# Meeting a Strand Face: A Small Helical Binder and a DUF6916 Domain

What stands out on this target's surface? A tryptophan, the only one in the chain, sits on a strand with a lysine close by. Around it, neighboring strands and loops offer leucines, a histidine, glutamates and exposed backbone. The target is a DUF6916 domain-containing protein from Pseudoalteromonas.

Target sequence: MEKFNYDNLLGIVGSKAKVSAEQGGTELTIDAVERTSLHGNQWDAFCVVMKGSEDCPLMQGTYTLKHDAFDSVELLISPNSSTEYEIHVSRKIAN

What is being changed? An 86-residue minibinder, whose helices 2 and 3 supply most of the contacts, along with the loop before helix 2.

Starting binder sequence: QKFRLSEDELLSIANYLLENGPDIVAIGIFLLNLMSEFLSLEEKREARERIEAKVQEHEERGGEDEEELIKEIVELVQEIIEAYNQ

How far can the answers be trusted? Every structure and every outcome here comes from computation, not from the laboratory, so whether any design really binds is unknown. Each trial is compared with the current lead, which at first is the starting design.

## The end of helix 3, near W43 and K92

What do L39->V, E59->D and A83->E, made together, do to the binder's affinity for the target? The binder's E59, on helix 3, lies against the target's Q42 and forms a salt bridge with its K92. L39, in a loop, and A83, on helix 4, have no steady contact with the target. Predicted affinity rises, and all three changes carry forward. D59 keeps the salt bridge to K92 and gains a hydrogen bond and packing with W43, while the binder's K44 picks up hydrogen bonds to S78 and N80. An acid still suits the lysine, but with three changes at once the gain can't be assigned to any one of them.

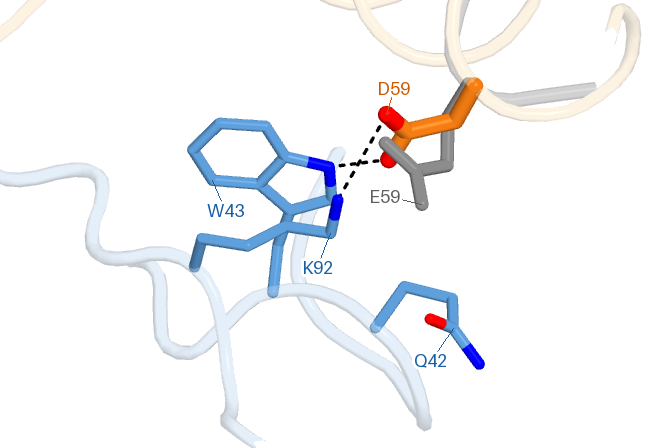
Close-up of E59->D, with the old side chain in gray, the new one in orange and the target's Q42, W43 and K92 in blue. In every panel, a dashed line is a polar contact in that particular model; the text follows the consensus of the predictions, so the two can differ.

## Helix 2 and helix 3, around Q60 and N80

Should N33->S be a priority when choosing which binders to make? N33, on the binder's helix 2, hydrogen-bonds to the target's Q60 and rests against it. Yes, prioritize it: binding is predicted to improve, and S33 joins the current lead. The new serine only grazes Q60, and D59 no longer packs against W43. The contacts don't explain why a design with fewer of them ranks higher.

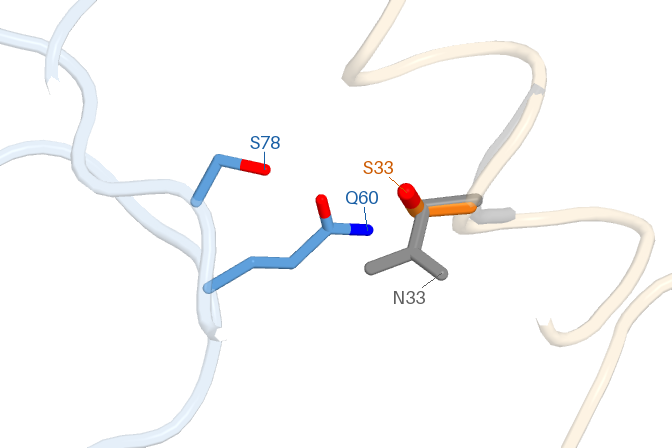
Close-up of N33->S, with the target's Q60 and S78.

How would K44->T change the interaction with the target? K44, on the binder's helix 3, hydrogen-bonds to the target's S78 and N80 and to the backbone of S78 and P79, and it forms a salt bridge with E86. The change is predicted to weaken the interaction greatly, so K44 stays. T44 keeps only a hydrogen bond to N80, although the binder's R45 now pairs with the target's E34 and E86. Threonine is short and uncharged, so it probably can't replace lysine's reach or its pairing with E86.

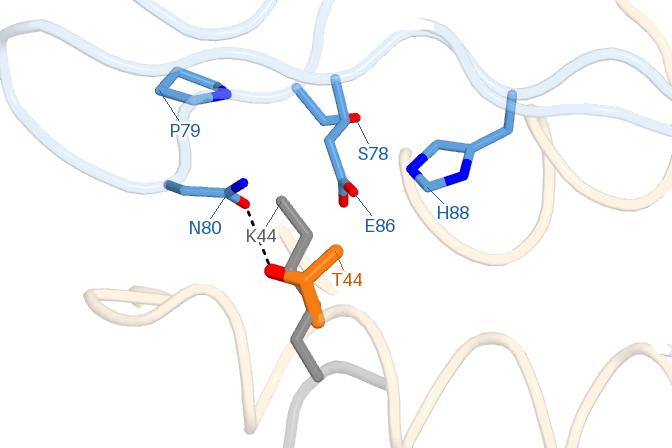
Close-up of K44->T, with the target's S78, P79, N80, E86 and H88.

What is the impact of F38->Y on the binding strength of this binder? F38 sits in the loop between helices 2 and 3 and has no steady contact with the target. Predicted binding strength decreases, and the current lead keeps F38. Y38 doesn't touch the target either. Elsewhere the binder even gains contacts, from R45 to E86 and from Q56 to the target's L38, so the interface doesn't explain the drop.

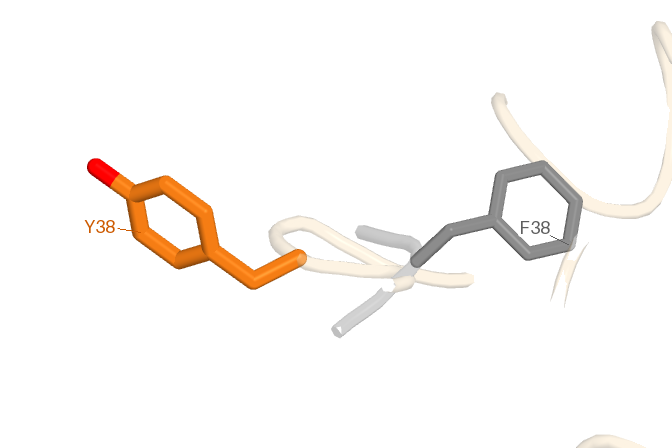
Close-up of F38->Y, the old binder laid onto the new pose, with no target residue close enough to be drawn.

If it isn't too much trouble, is F30->Y likely to hurt the interaction with the target? F30, on the binder's helix 2, lies against the target's Q60 and L76. No, the interaction is predicted to stay about the same, and the lead keeps F30. Y30 covers the same two residues, and its backbone hydrogen-bonds to Q60. Both side chains are aromatic and similar in size, which probably explains the small difference.

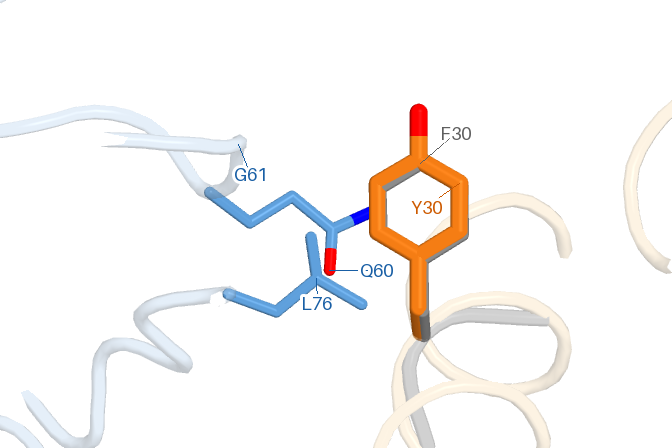
Close-up of F30->Y, with the target's Q60, G61 and L76.

## The middle of helix 2, over H88

Were the binder to carry I29->H, how would it fare against the current lead? I29, on the binder's helix 2, packs against the target's H88. It would likely fare far worse, by prediction, and I29 stays. H29 still meets H88, but A26 loses L76 and K44 loses its hydrogen bonds to S78, even as R45 and R48 gain salt bridges to target glutamates. A polar ring is probably a poorer fit here than a greasy side chain.

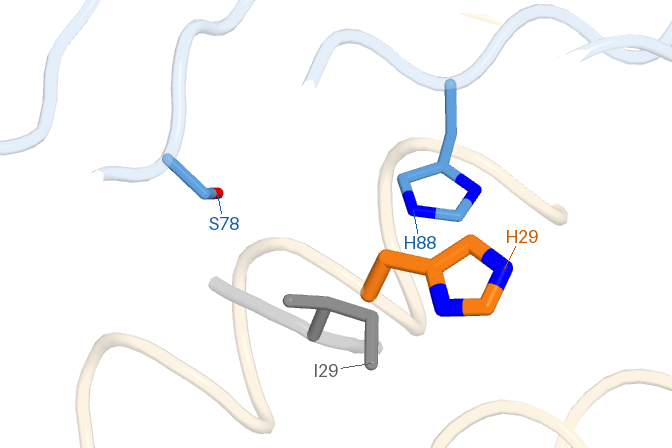
Close-up of I29->H, with the target's S78 and H88.

What do A26->L, I29->Y and R48->G, taken together, do to affinity? In the binder, A26 touches the target's L76, I29 covers H88, and R48, on helix 3, lies against T36 and H88. Predicted affinity falls sharply, and none of the three is kept. The model doesn't settle on a reliable arrangement, so there are no new contacts to read. Two side chains grow and one disappears, and the trial can't say which change does the harm.

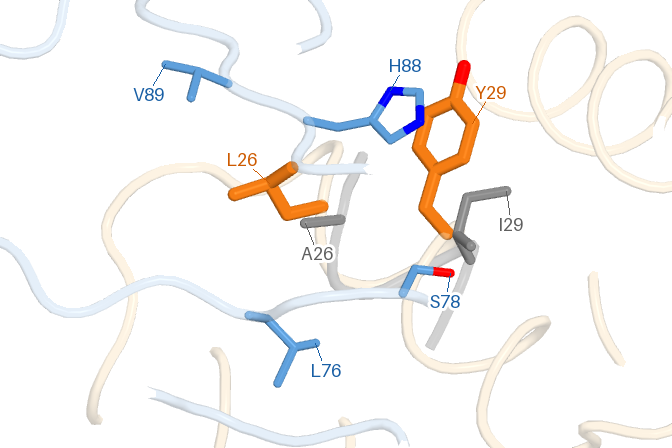
Close-up of A26->L and I29->Y, with the target's L76, S78, H88 and V89.

Should a binder with I29->M, L34->I and E52->K together be prioritized? I29 covers the target's H88, and L34 only brushes Q60. E52, on helix 3, hydrogen-bonds to T36, to S37 and to the backbone of S37 and L38, and it packs against L38. No, deprioritize it: binding is predicted to fall by a wide margin, and the lead is unchanged. Again no dependable pose emerges. E52->K reverses a charge where the acid was well used, a plausible cause, though the three changes aren't separated.

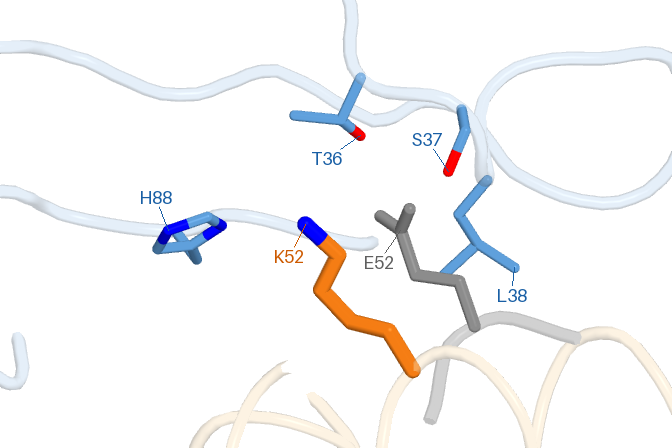
Close-up of E52->K, with the target's T36, S37, L38 and H88.

How would I29->Q, on its own, change the interaction? I29 still packs against the target's H88 in the current lead. The change is predicted to weaken the interaction greatly, so the isoleucine remains. Q29 makes only glancing contact with Q60, S78, E86 and H88. K44 loses its salt bridge to E86 and its hydrogen bond to the S78 backbone, and R48 moves off T36 and pairs with E86. As with histidine, the likely problem is a polar group in place of a greasy one.

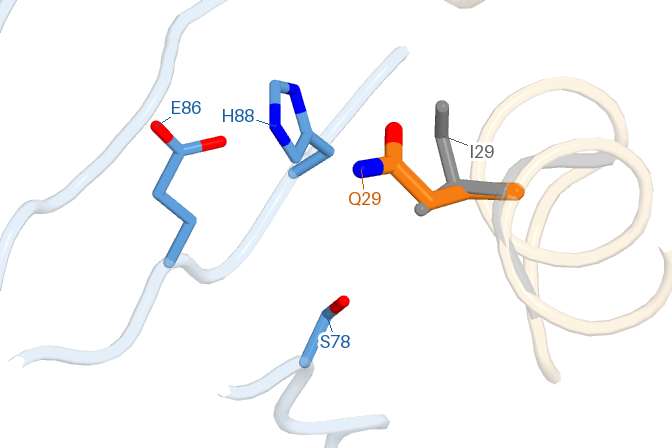
Close-up of I29->Q, with the target's S78, E86 and H88.

## The loop before helix 2, and its neighbors

What is the impact of D23->I on binding strength? D23, in the binder's loop, packs against the target's V89 and S90 and hydrogen-bonds to the backbone of S90. Predicted binding strength decreases greatly, and D23 stays. I23 just skims L75, L76 and H88, while P22 loses L76 and V25 loses S90. Isoleucine's side chain can't form hydrogen bonds, which probably costs the design its hold on S90.

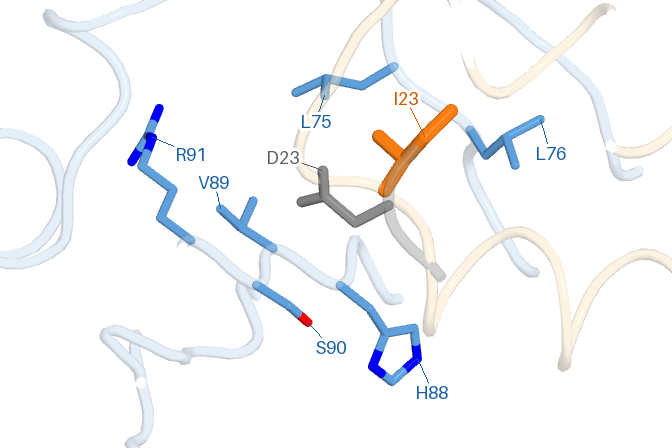
Close-up of D23->I, with the target's L75, L76, H88, V89, S90 and R91.

Would A26->V, F30->M and E52->N together be likely to hurt the interaction? In the binder, A26 touches the target's L76, F30 covers Q60 and L76, and E52 holds T36, S37 and L38. Yes, the prediction is a large loss, and the lead stands. The pose shifts: V26 has no steady contact, M30 keeps only L76, and N52 keeps S37 and L38 but not T36. Asparagine lacks glutamate's charge and methionine lacks an aromatic ring, but the blame can't be divided.

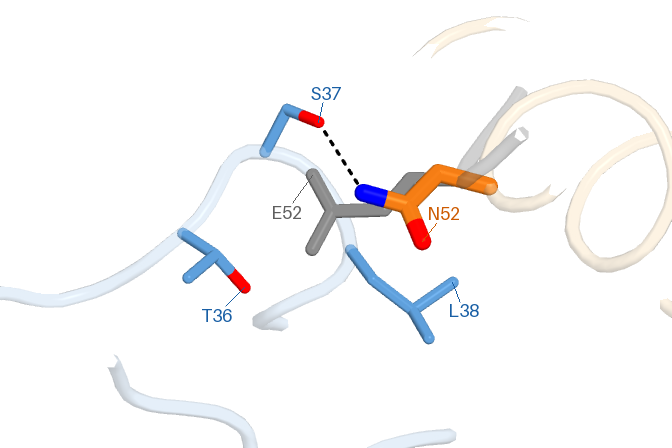
Close-up of E52->N, with the target's T36, S37 and L38.

Were the binder to carry R4->K, how would it compare with the current lead? R4 lies near the start of the chain, with no steady contact with the target. It would likely be on par, by prediction, and the lead keeps R4. K4 doesn't reach the target either. The positive charge is kept, far from the interface, so little change is unsurprising.

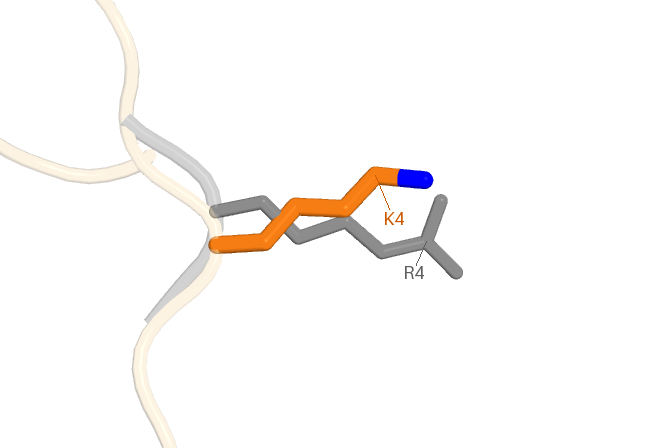
Close-up of R4->K, with no target residue close enough to be drawn.

What do I24->V, R48->E and E52->K do to affinity as a set? The binder's I24 barely meets the target's S90, R48 rests on T36 and H88, and E52 holds T36, S37 and L38. Predicted affinity drops sharply, and all three are set aside. V24 has no steady contact, K52 only packs against T36, and E48 sits close to the target's E86. Two negative charges side by side should repel, a likely part of the loss, though not one the trial isolates.

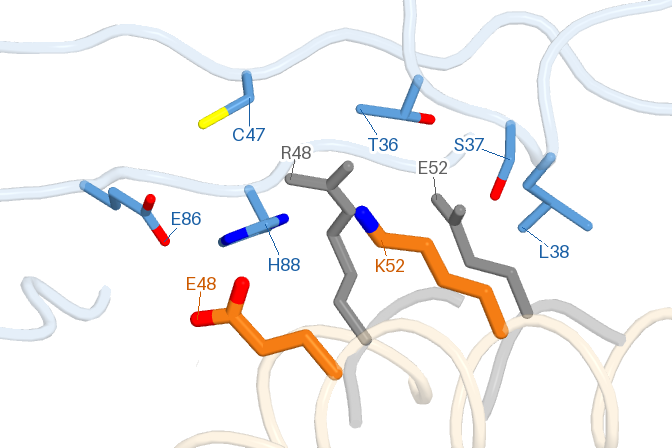
Close-up of E52->K and R48->E, with the target's T36, S37, L38, C47, E86 and H88.

Should P22->Q be prioritized? P22, in the binder's loop beside D23, packs against the target's L76. Yes: binding is predicted to rise, and Q22 enters the current lead. Q22 hydrogen-bonds to the backbone of E74 and L76 and packs against L75 and L76. L17, on helix 1, now reaches L76 too, and D23 adds a hydrogen bond to the S90 side chain. Glutamine's side chain can hydrogen-bond and proline's can't, which probably helps at this exposed backbone.

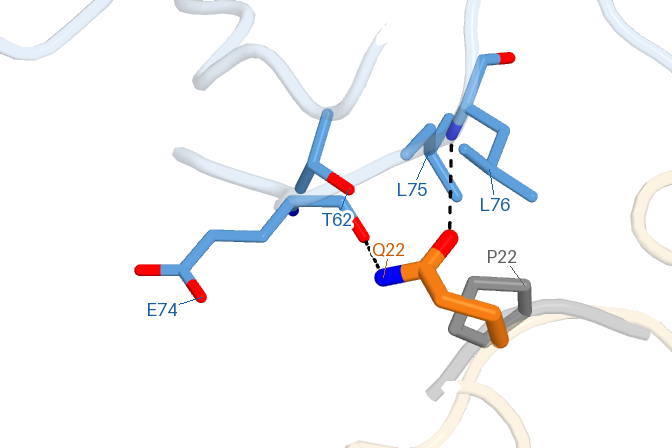
Close-up of P22->Q, with the target's T62, E74, L75 and L76.

## Helix 3 along S37 and N80, and the loop again

How would K44->R change the interaction? K44 hydrogen-bonds to the target's S78 and N80 and to the backbone of P79, and it pairs with E86. The change is predicted to weaken the interaction, so the lysine stays. R44 hydrogen-bonds to the N80 backbone and packs against N80, but it loses E86. The charge is the same, so arginine's bulkier, differently shaped end group may be what fits less well.

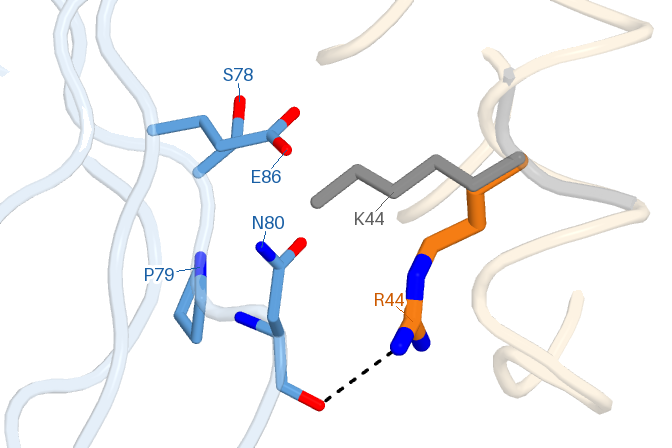
Close-up of K44->R, with the target's S78, P79, N80 and E86.

What is the impact of E49->D on binding strength? E49, on the binder's helix 3, lightly touches the target's S37. Predicted binding strength is essentially unaffected, and the lead keeps E49. D49 forms a hydrogen bond to S37, and R45 gains a salt bridge to E86. The contacts don't show why these additions bring no benefit.

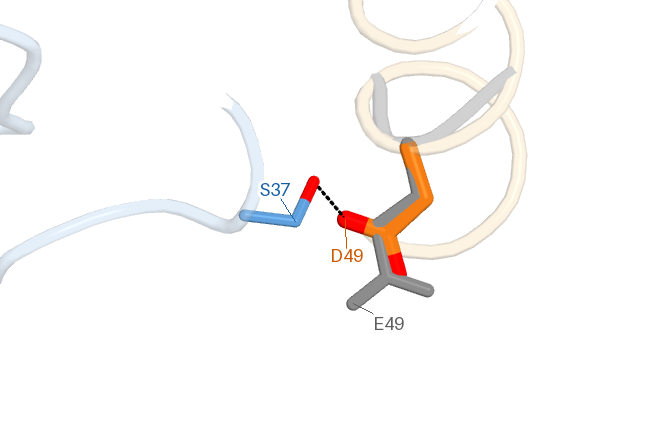
Close-up of E49->D, with the target's S37.

Would Q22->P, I27->V and F30->A together be likely to hurt the interaction? The binder's Q22 holds the backbone of E74 and L76, I27 just reaches L76, and F30 covers Q60 and L76. Yes, a large loss is predicted, and none of the three is adopted. P22 keeps only its packing on L76, V27 has no steady contact, and A30 no longer packs against Q60. Alanine is far smaller than phenylalanine, and proline gives up glutamine's hydrogen bonds; either could contribute.

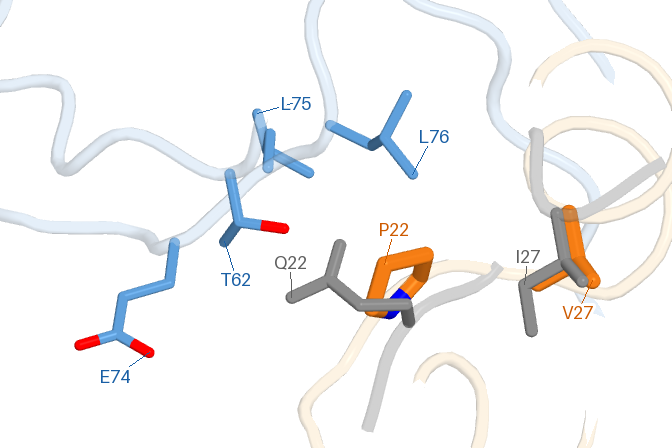
Close-up of Q22->P and I27->V, with the target's T62, E74, L75 and L76.

## The whole interface

Which design stands at the end? The one carrying L39->V, E59->D, A83->E, N33->S and P22->Q, predicted to bind far better than the starting design.

Final binder sequence: QKFRLSEDELLSIANYLLENGQDIVAIGIFLLSLMSEFVSLEEKREARERIEAKVQEHDERGGEDEEELIKEIVELVQEIIEEYNQ

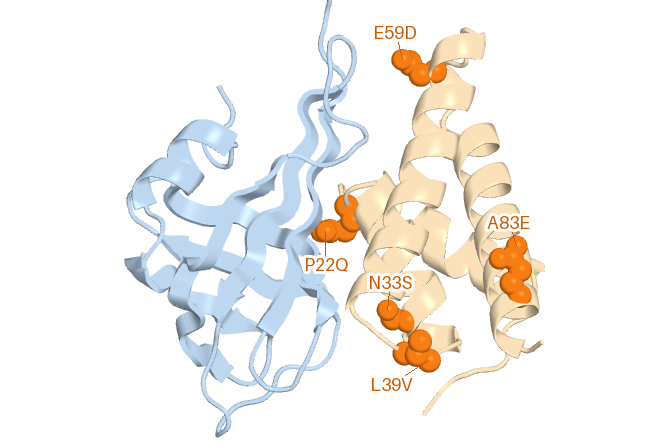
The whole final complex, with the target in pale blue, the binder in pale orange and the side chains that differ from the start as orange spheres.

What does this target want from a binder? In the loop, the predictions favor glutamine at 22, for the backbone of E74 and L76, and aspartate at 23, for S90. On helix 2 they favor a greasy isoleucine at 29, since both polar replacements tried alone fare far worse. Position 30 accepts either phenylalanine or tyrosine, and serine is preferred to asparagine at 33. On helix 3, lysine at 44 does better than threonine or arginine beside S78, N80 and E86.

Where is more caution needed? Small alanine at 26, arginine at 48 and glutamate at 52 look worth keeping, but their replacements were tried only in groups. Aspartate at 59 suits W43 and K92, though it arrived with two other changes.

What should be avoided? The predictions advise against losing the side-chain hydrogen bonds at 22 and 23, placing polar groups at 29, and, more tentatively, putting a negative charge at 48 near E86 or a positive one at 52. Extra contacts alone are no guarantee of a better design, and a residue that never touches the target, such as F38, can still matter.